Scientist: The target is DNA-3-methyladenine glycosylase I, a DNA repair enzyme from the Terrabacteria group. The site spans helices and loops rich in basic residues.

Target sequence: MIVPKIGLMHDHQQPAKPEALSGYLEALARVVFSTGISWRVVDAKWPSIQAAYQGFDPARVAGMDDDGLDRLMADTRVIRNRRKLEAIRSNAARMLELDAENGGFDRYLDRLGDYDATRKDLHKQFAFVGDSGAWLFLWMVGRSVPPHDPGG

Starting binder: GEEEEEEKLEELLEYLRNLIAKAEPKFSEKKKKELKRIARWFKKELERAKTLEEKIKVVVDVILDNIFELMDDPEESQKEFFEFLERLKSQ

Here is the predicted structure of the unmutated complex.
Amino acid sequence: MIVPKIGLMHDHQQPAKPEALSGYLEALARVVFSTGISWRVVDAKWPSIQAAYQGFDPARVAGMDDDGLDRLMADTRVIRNRRKLEAIRSNAARMLELDAENGGFDRYLDRLGDYDATRKDLHKQFAFVGDSGAWLFLWMVGRSVPPHDPGG
Amino acid sequence: GEEEEEEKLEELLEYLRNLIAKAEPKFSEKKKKELKRIARWFKKELERAKTLEEKIKVVVDVILDNIFELMDDPEESQKEFFEFLERLKSQ
Repeated sequence: MIVPKIGLMHDHQQPAKPEALSGYLEALARVVFSTGISWRVVDAKWPSIQAAYQGFDPARVAGMDDDGLDRLMADTRVIRNRRKLEAIRSNAARMLELDAENGGFDRYLDRLGDYDATRKDLHKQFAFVGDSGAWLFLWMVGRSVPPHDPGG
Repeated sequence: GEEEEEEKLEELLEYLRNLIAKAEPKFSEKKKKELKRIARWFKKELERAKTLEEKIKVVVDVILDNIFELMDDPEESQKEFFEFLERLKSQ
């Protein structure tokens, strides 16, 4: 008796809205790392990824230079995919811009309208965020989502 | 012993070569460029590894972290790889 992948998301308690921007960035980074890798593999590595990113401070992540990315590429605690590490850095920078421009990342999300508009904007603004990624991100940050992951 | 570990490394390298050989002809130019970047990094990490165990980890990690996202069906490719790893462990 195995609950389907989408059913597992419905059976788990949805996380509460993050208290800080770092929580939004961490959720987004999880979406990026999960692209093309089983959720279970990412889950197993997540405590060590959290440690490597020191709690996902957005300014620190956005400000990481190429030497910093090189150090992560040598760090067995993370998923060592250069494109994804670069994406997490640029996504952090974009998240900081949206946070500043809208008086809060929550307010940015509030201004986008319904789920379809929000999904499309997340895909436009952030790297490695497709339909499934947008659904998962919104679910992880305590936002309303349709009952089924459309990518999944 | 070390002979077993060397054989496991060789089998993993062959698995990686076969995985790429089957998929690469269908890769876009963007994917081919990315594969070259991955290969350069992989070569450096493999040279940096000092033990057979470390080299085995480098090969497993490049497959898990980089190669599956290039495949047409990453989930199926991962399932096949984990089945292969189970067979490798039982040798």

Colleague: All structures and effects on binding here are computational predictions, not measurements. Each step is compared with the parent sequence, the best design so far.

Scientist: How would you classify N66D+Q78V?

Colleague: As strongly affinity-reducing, by prediction. In the parent, Asn66 hydrogen-bonds to the target's Arg80 backbone, and Gln78 to its Gly36 and Ser38 backbone. Neither new side chain can donate such bonds, which may explain why no reliable pose emerges.

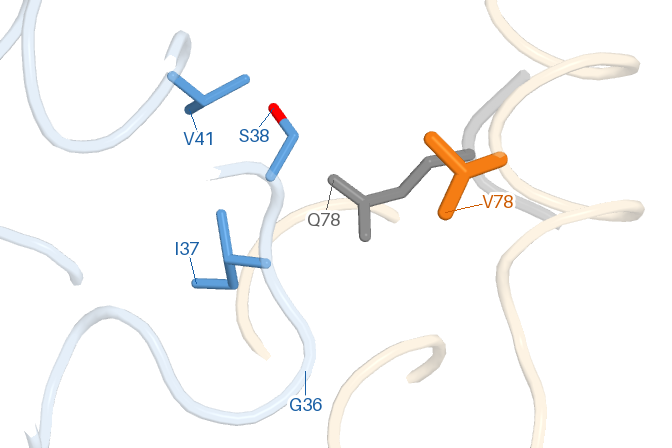
Q78V overlaid on the parent's pose near target Gly36, Ile37 and Ser38, with old side chains gray, new ones orange and target residues blue. In every panel, a dashed line is a polar contact in that particular model; the text follows the consensus of the predictions, so the two can differ.

Scientist: Is K30E+D61E worth pursuing?

Colleague: Yes, it is predicted to bind better and becomes the parent. Glu61, on helix 3, keeps the aspartate's salt bridge to target Arg80, while position 30 makes no lasting contact. Longer reach or added negative charge could suit this basic site.

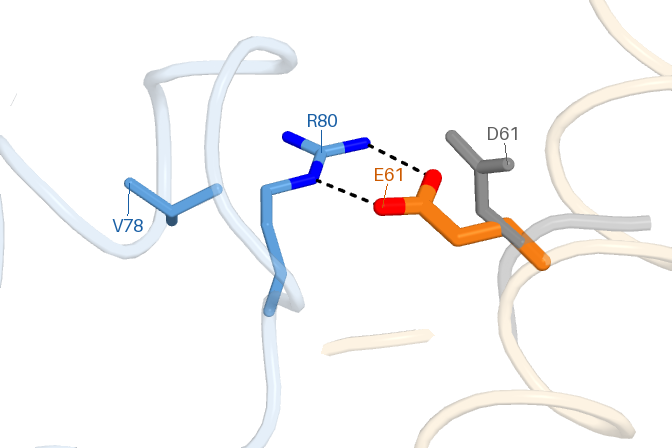
D61E beside target Val78 and Arg80.

Scientist: How does E45A+E61R change affinity?

Colleague: The prediction is a steep drop, with no dependable pose. Both glutamates pair with target Arg80 in the parent. Removing one charge and reversing the other probably turns attraction into repulsion.

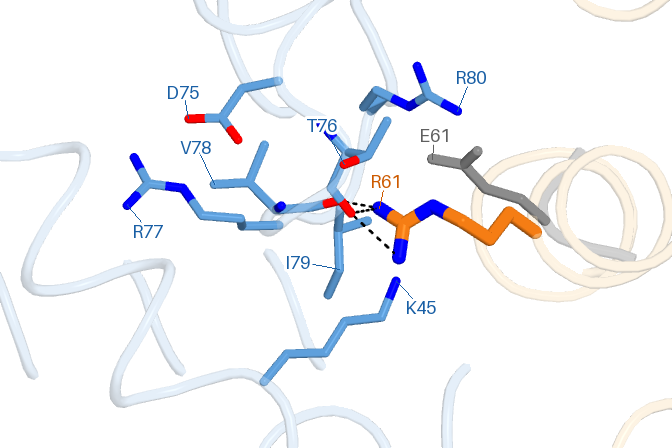
E61R near target Lys45 and Arg80.

Scientist: Suppose I claim R37K+E61K beats the parent sequence.

Colleague: The prediction disagrees: it binds far worse and finds no convincing placement. The parent's Arg37, on helix 2, lies against target Arg82 and pairs with Glu86. Lysine preserves that charge, so I suspect the reversal at 61, facing target Arg80, though neither is tested alone.

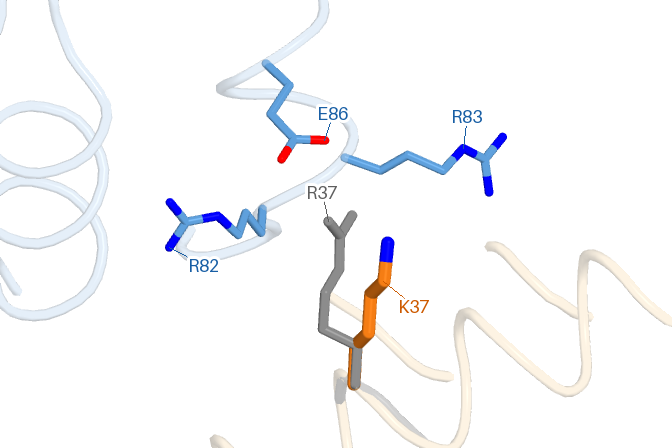
R37K overlaid on the parent's pose near target Arg82 and Glu86.

Scientist: W41F+E61D: good idea or bad?

Colleague: Neither; predicted binding holds steady, so the parent stays. Phe41 still rests against target Met73 and Arg80 but lacks tryptophan's hydrogen bond to the Met73 backbone. Asp61 loses the Arg80 bridge, while binder Asp65 gains one to target Lys45, perhaps compensating.

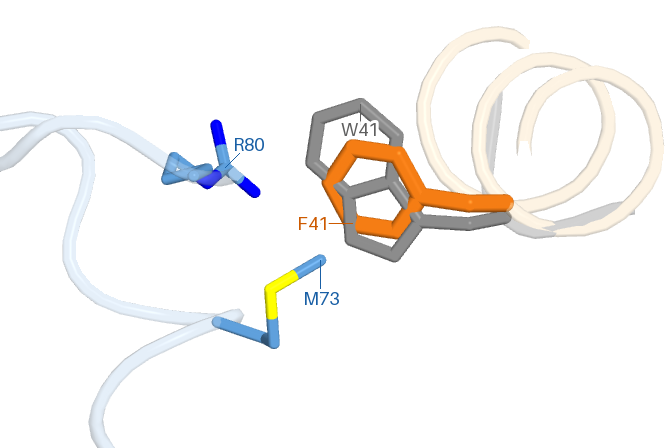
W41F beside target Met73 and Arg80.

Scientist: Does E34V+E69A make the binder less sticky?

Colleague: Yes, much less in the prediction. Alanine forfeits Glu69's hydrogen bond to target Asn81 and its bridges to Arg83 and Lys84. The binder shifts, with position 34 moving from target Arg83 to Arg82 and Glu86, and Asp65 leaving target Ile79 and Arg80. The lost acids may help hold it in place.

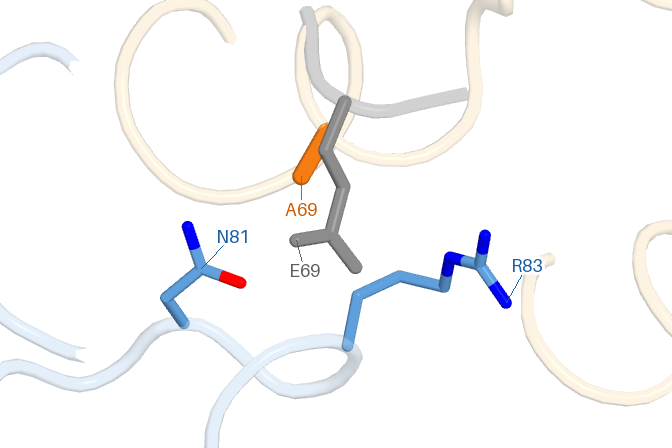
E69A near target Asn81 and Arg83, with the old binder overlaid on the new pose.

Scientist: Where does F68L+L70F fall?

Colleague: It is predicted to be sharply affinity-reducing, without a trustworthy pose. In the parent, Phe68 only grazes target Gly36 and Leu70 has no persistent contact, so the interface doesn't explain this. The binder's own packing might suffer.

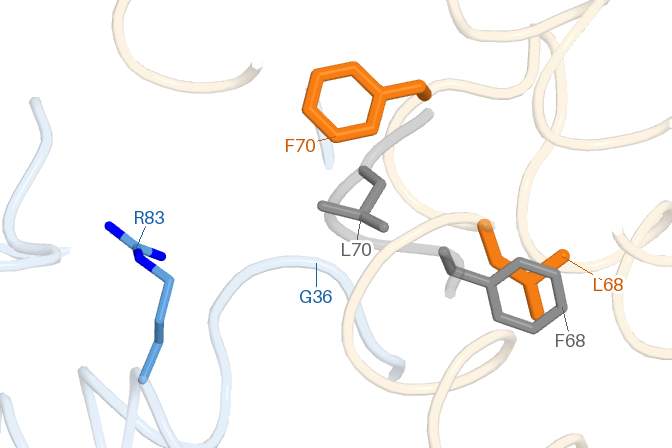
F68L+L70F near target Gly36 and Arg83.

Scientist: Is D65E+Q78N worth following up?

Colleague: Yes, predicted binding is far better, and it becomes the parent. Glu65 retains the contacts with target Ile79, Arg80 and Asn81 and adds a salt bridge to Lys45, plausibly through its extra length. Binder Glu61 now bridges Lys45 too, and Glu69 settles against target Lys84. On helix 4, Asn78 keeps only its packing against target Ser38. The substitutions' separate shares are unknown.

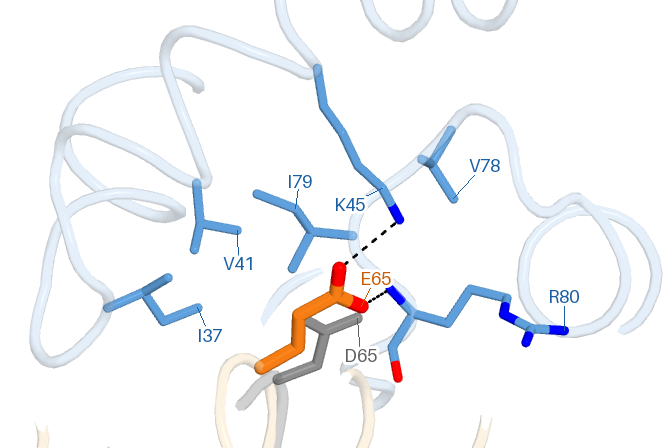
D65E among target Lys45, Ile79 and Arg80.

Scientist: What does E65F+N66Q do to affinity?

Colleague: It lowers predicted affinity. Gln66 preserves the hydrogen bond to the target's Arg80 backbone. Phe65 lies against target Val41, Lys45 and Ile79, but Lys45 loses its bridges to positions 61 and 65. Greasy contact seems a poor trade for charge pairing here.

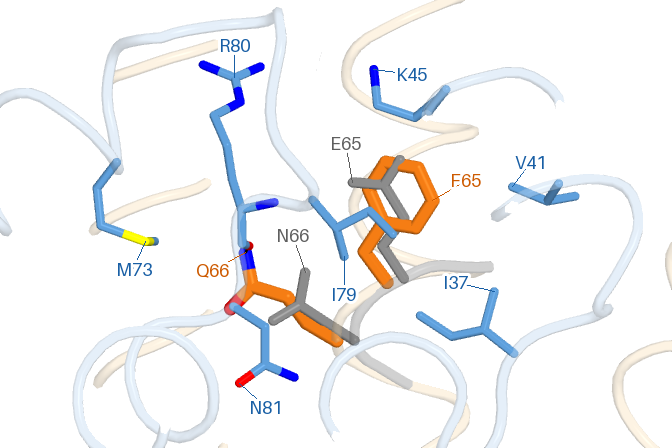
E65F+N66Q near target Val41, Lys45, Ile79 and Arg80.

Scientist: I propose that R37H+N66D is a better binder. Agreed?

Colleague: No, it is computed to be far worse, with no credible pose. Mostly neutral histidine would weaken the pairing with target Glu86, and aspartate cannot donate Asn66's hydrogen bond to target Arg80. Either could matter.

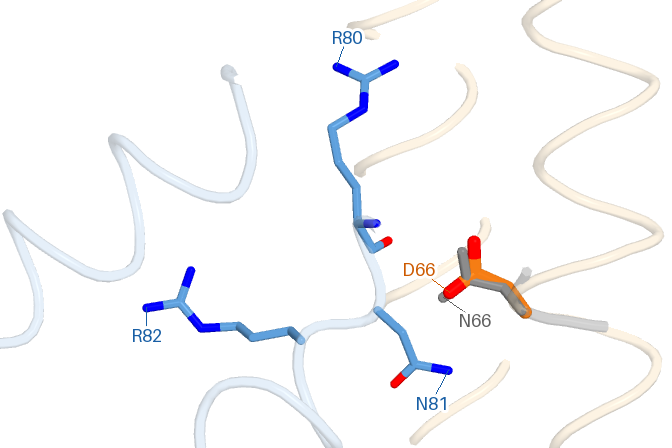
N66D overlaid on the parent's pose near target Arg80 and Asn81.

Scientist: Is W41F+K89Q a good move?

Colleague: Neither good nor bad; predicted binding is about equal, and the parent stays. Phe41 again packs against target Met73 and Arg80 without the hydrogen bond, suggesting that the ring matters more. Position 89 has no regular contact either way.

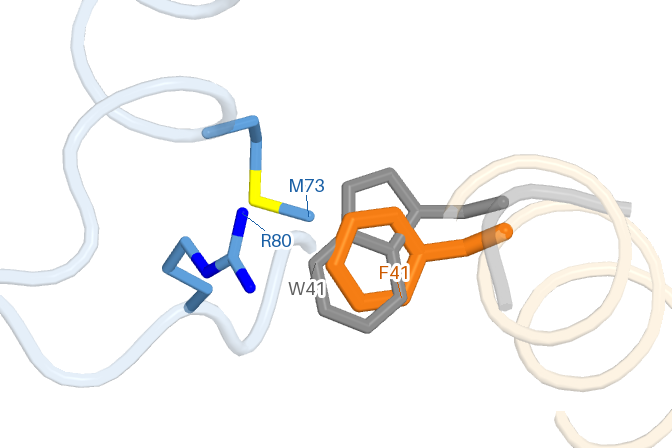
W41F against target Met73 and Arg80.

Scientist: Does K44R+L64I loosen the binder's grip?

Colleague: Yes, the modelled grip weakens. Position 44 remains without steady contact, and Ile64 touches target Val41 as leucine does. However, Glu61 loses target Lys45 and Glu69 slips off Lys84. Isoleucine's branching near the backbone may nudge helix 3.

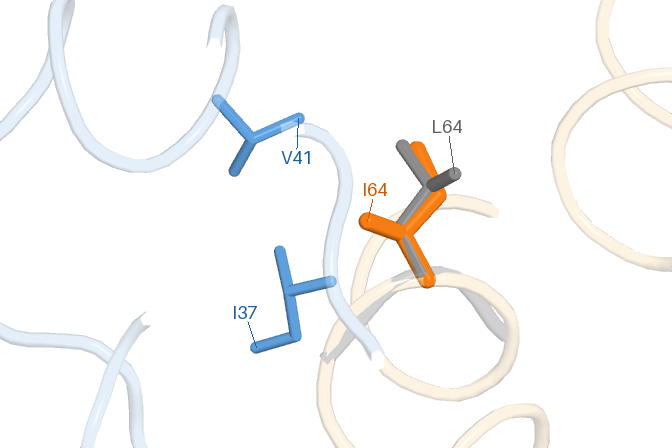
L64I beside target Ile37 and Val41.

Scientist: How would you class N66Y+F68K?

Colleague: As heavily affinity-reducing in the prediction, leaving the pose unresolved. Tyrosine may be too bulky for Asn66's place against target Arg80 and Asn81. Lysine replaces a ring near target Gly36 with positive charge, which this basic site may resist.

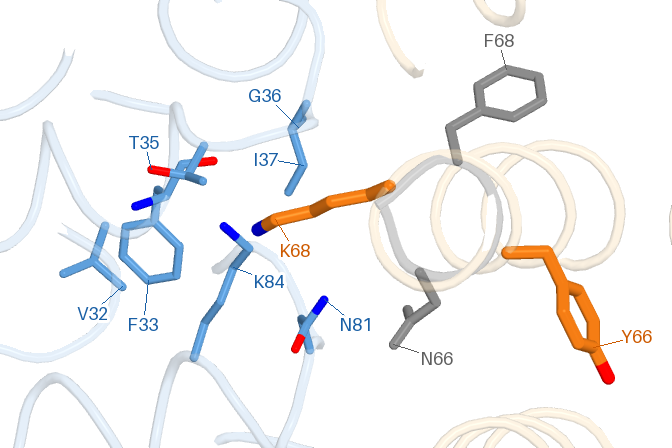
N66Y+F68K overlaid on the parent's pose near target Gly36, Asn81 and Lys84.

Scientist: Does E61Q+N66M merit pursuit?

Colleague: No, expected binding is far worse, and no pose is convincing. Glutamine lacks the charge for Glu61's bridges to target Lys45 and Arg80, and methionine cannot replace Asn66's hydrogen bond. Both losses could contribute.

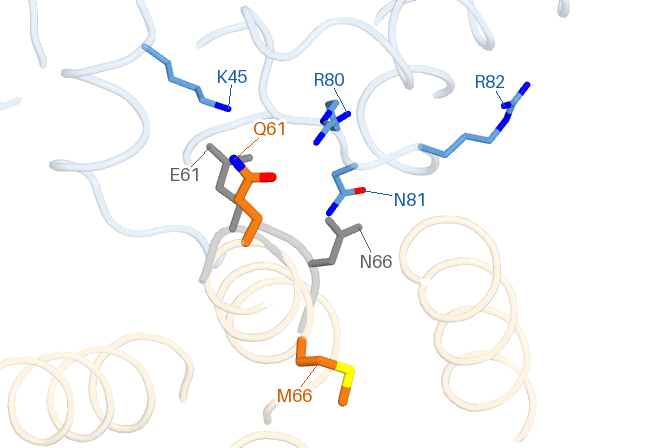
E61Q+N66M overlaid on the parent's pose near target Lys45, Arg80 and Asn81.

Scientist: How does affinity respond to E34I+F68Y?

Colleague: It is predicted to fall sharply. Ile34 still touches target Arg83, Tyr68 still skims Gly36, and Glu69 loses contact with Lys84. That hardly explains so large a drop, though removing an acid beside Arg83 may play a part.

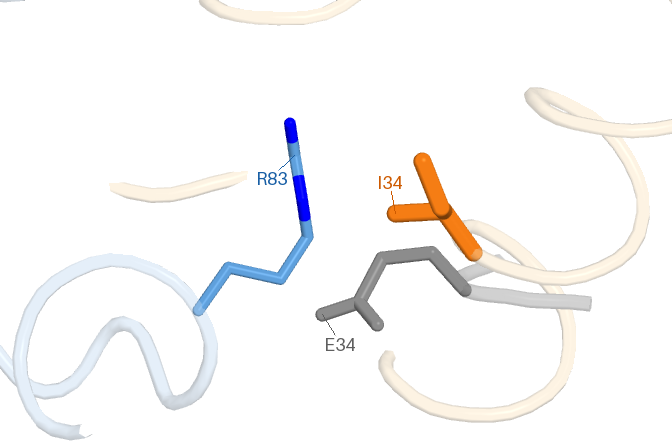
E34I beside target Arg83.

Scientist: Would you agree that L64I+E69N improves on the parent?

Colleague: No, predicted binding is worse. Ile64 maintains the contact with target Val41. Asn69 hydrogen-bonds to target Thr35, Asn81 and Lys84, but gives up the Arg83 bridge and the packing on Phe128. Neutral bonds may not replace the charge, although L64I also features in an earlier weakened variant.

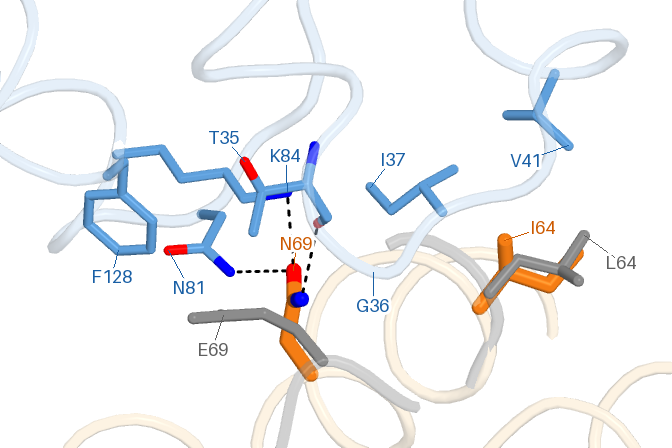
L64I+E69N near target Thr35, Val41, Asn81 and Lys84.

Scientist: Which design comes out best?

Colleague: The one carrying K30E+D61E+D65E+Q78N, with a confidently modelled interface and far better predicted binding than the start: GEEEEEEKLEELLEYLRNLIAKAEPKFSEEKKKELKRIARWFKKELERAKTLEEKIKVVVEVILENIFELMDDPEESNKEFFEFLERLKSQ

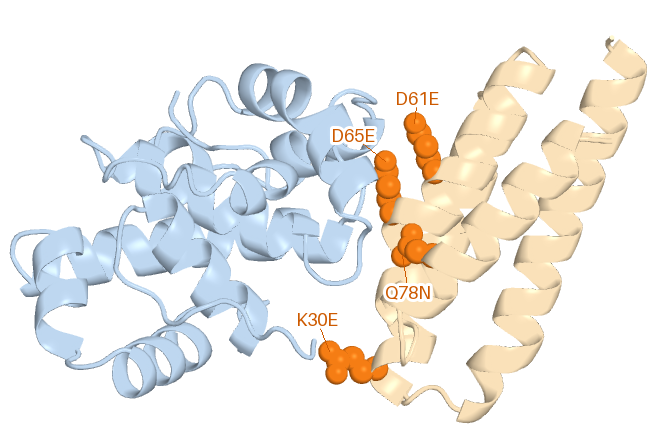
The final complex, with the target pale blue, the binder pale orange and side chains differing from the start as orange spheres.

Scientist: So what does this target want?

Colleague: The predictions favor acids facing its basic residues: binder Glu45 and Glu61 at target Arg80, Glu61 and Glu65 at Lys45, and Glu69 at Arg83. They also favor a compact hydrogen-bond donor at 66 for the target's Arg80 backbone, an aromatic ring at 41 against its Met73, and Arg37 opposite its Glu86.

Because the substitutions come in pairs, individual roles are inferred. With that caveat, the predictions favor keeping binder Glu34, Leu64 and Phe68, and avoiding positive charge at 61, uncharged residues at 61, 65 or 69, and acidic or bulky hydrophobic residues at 66.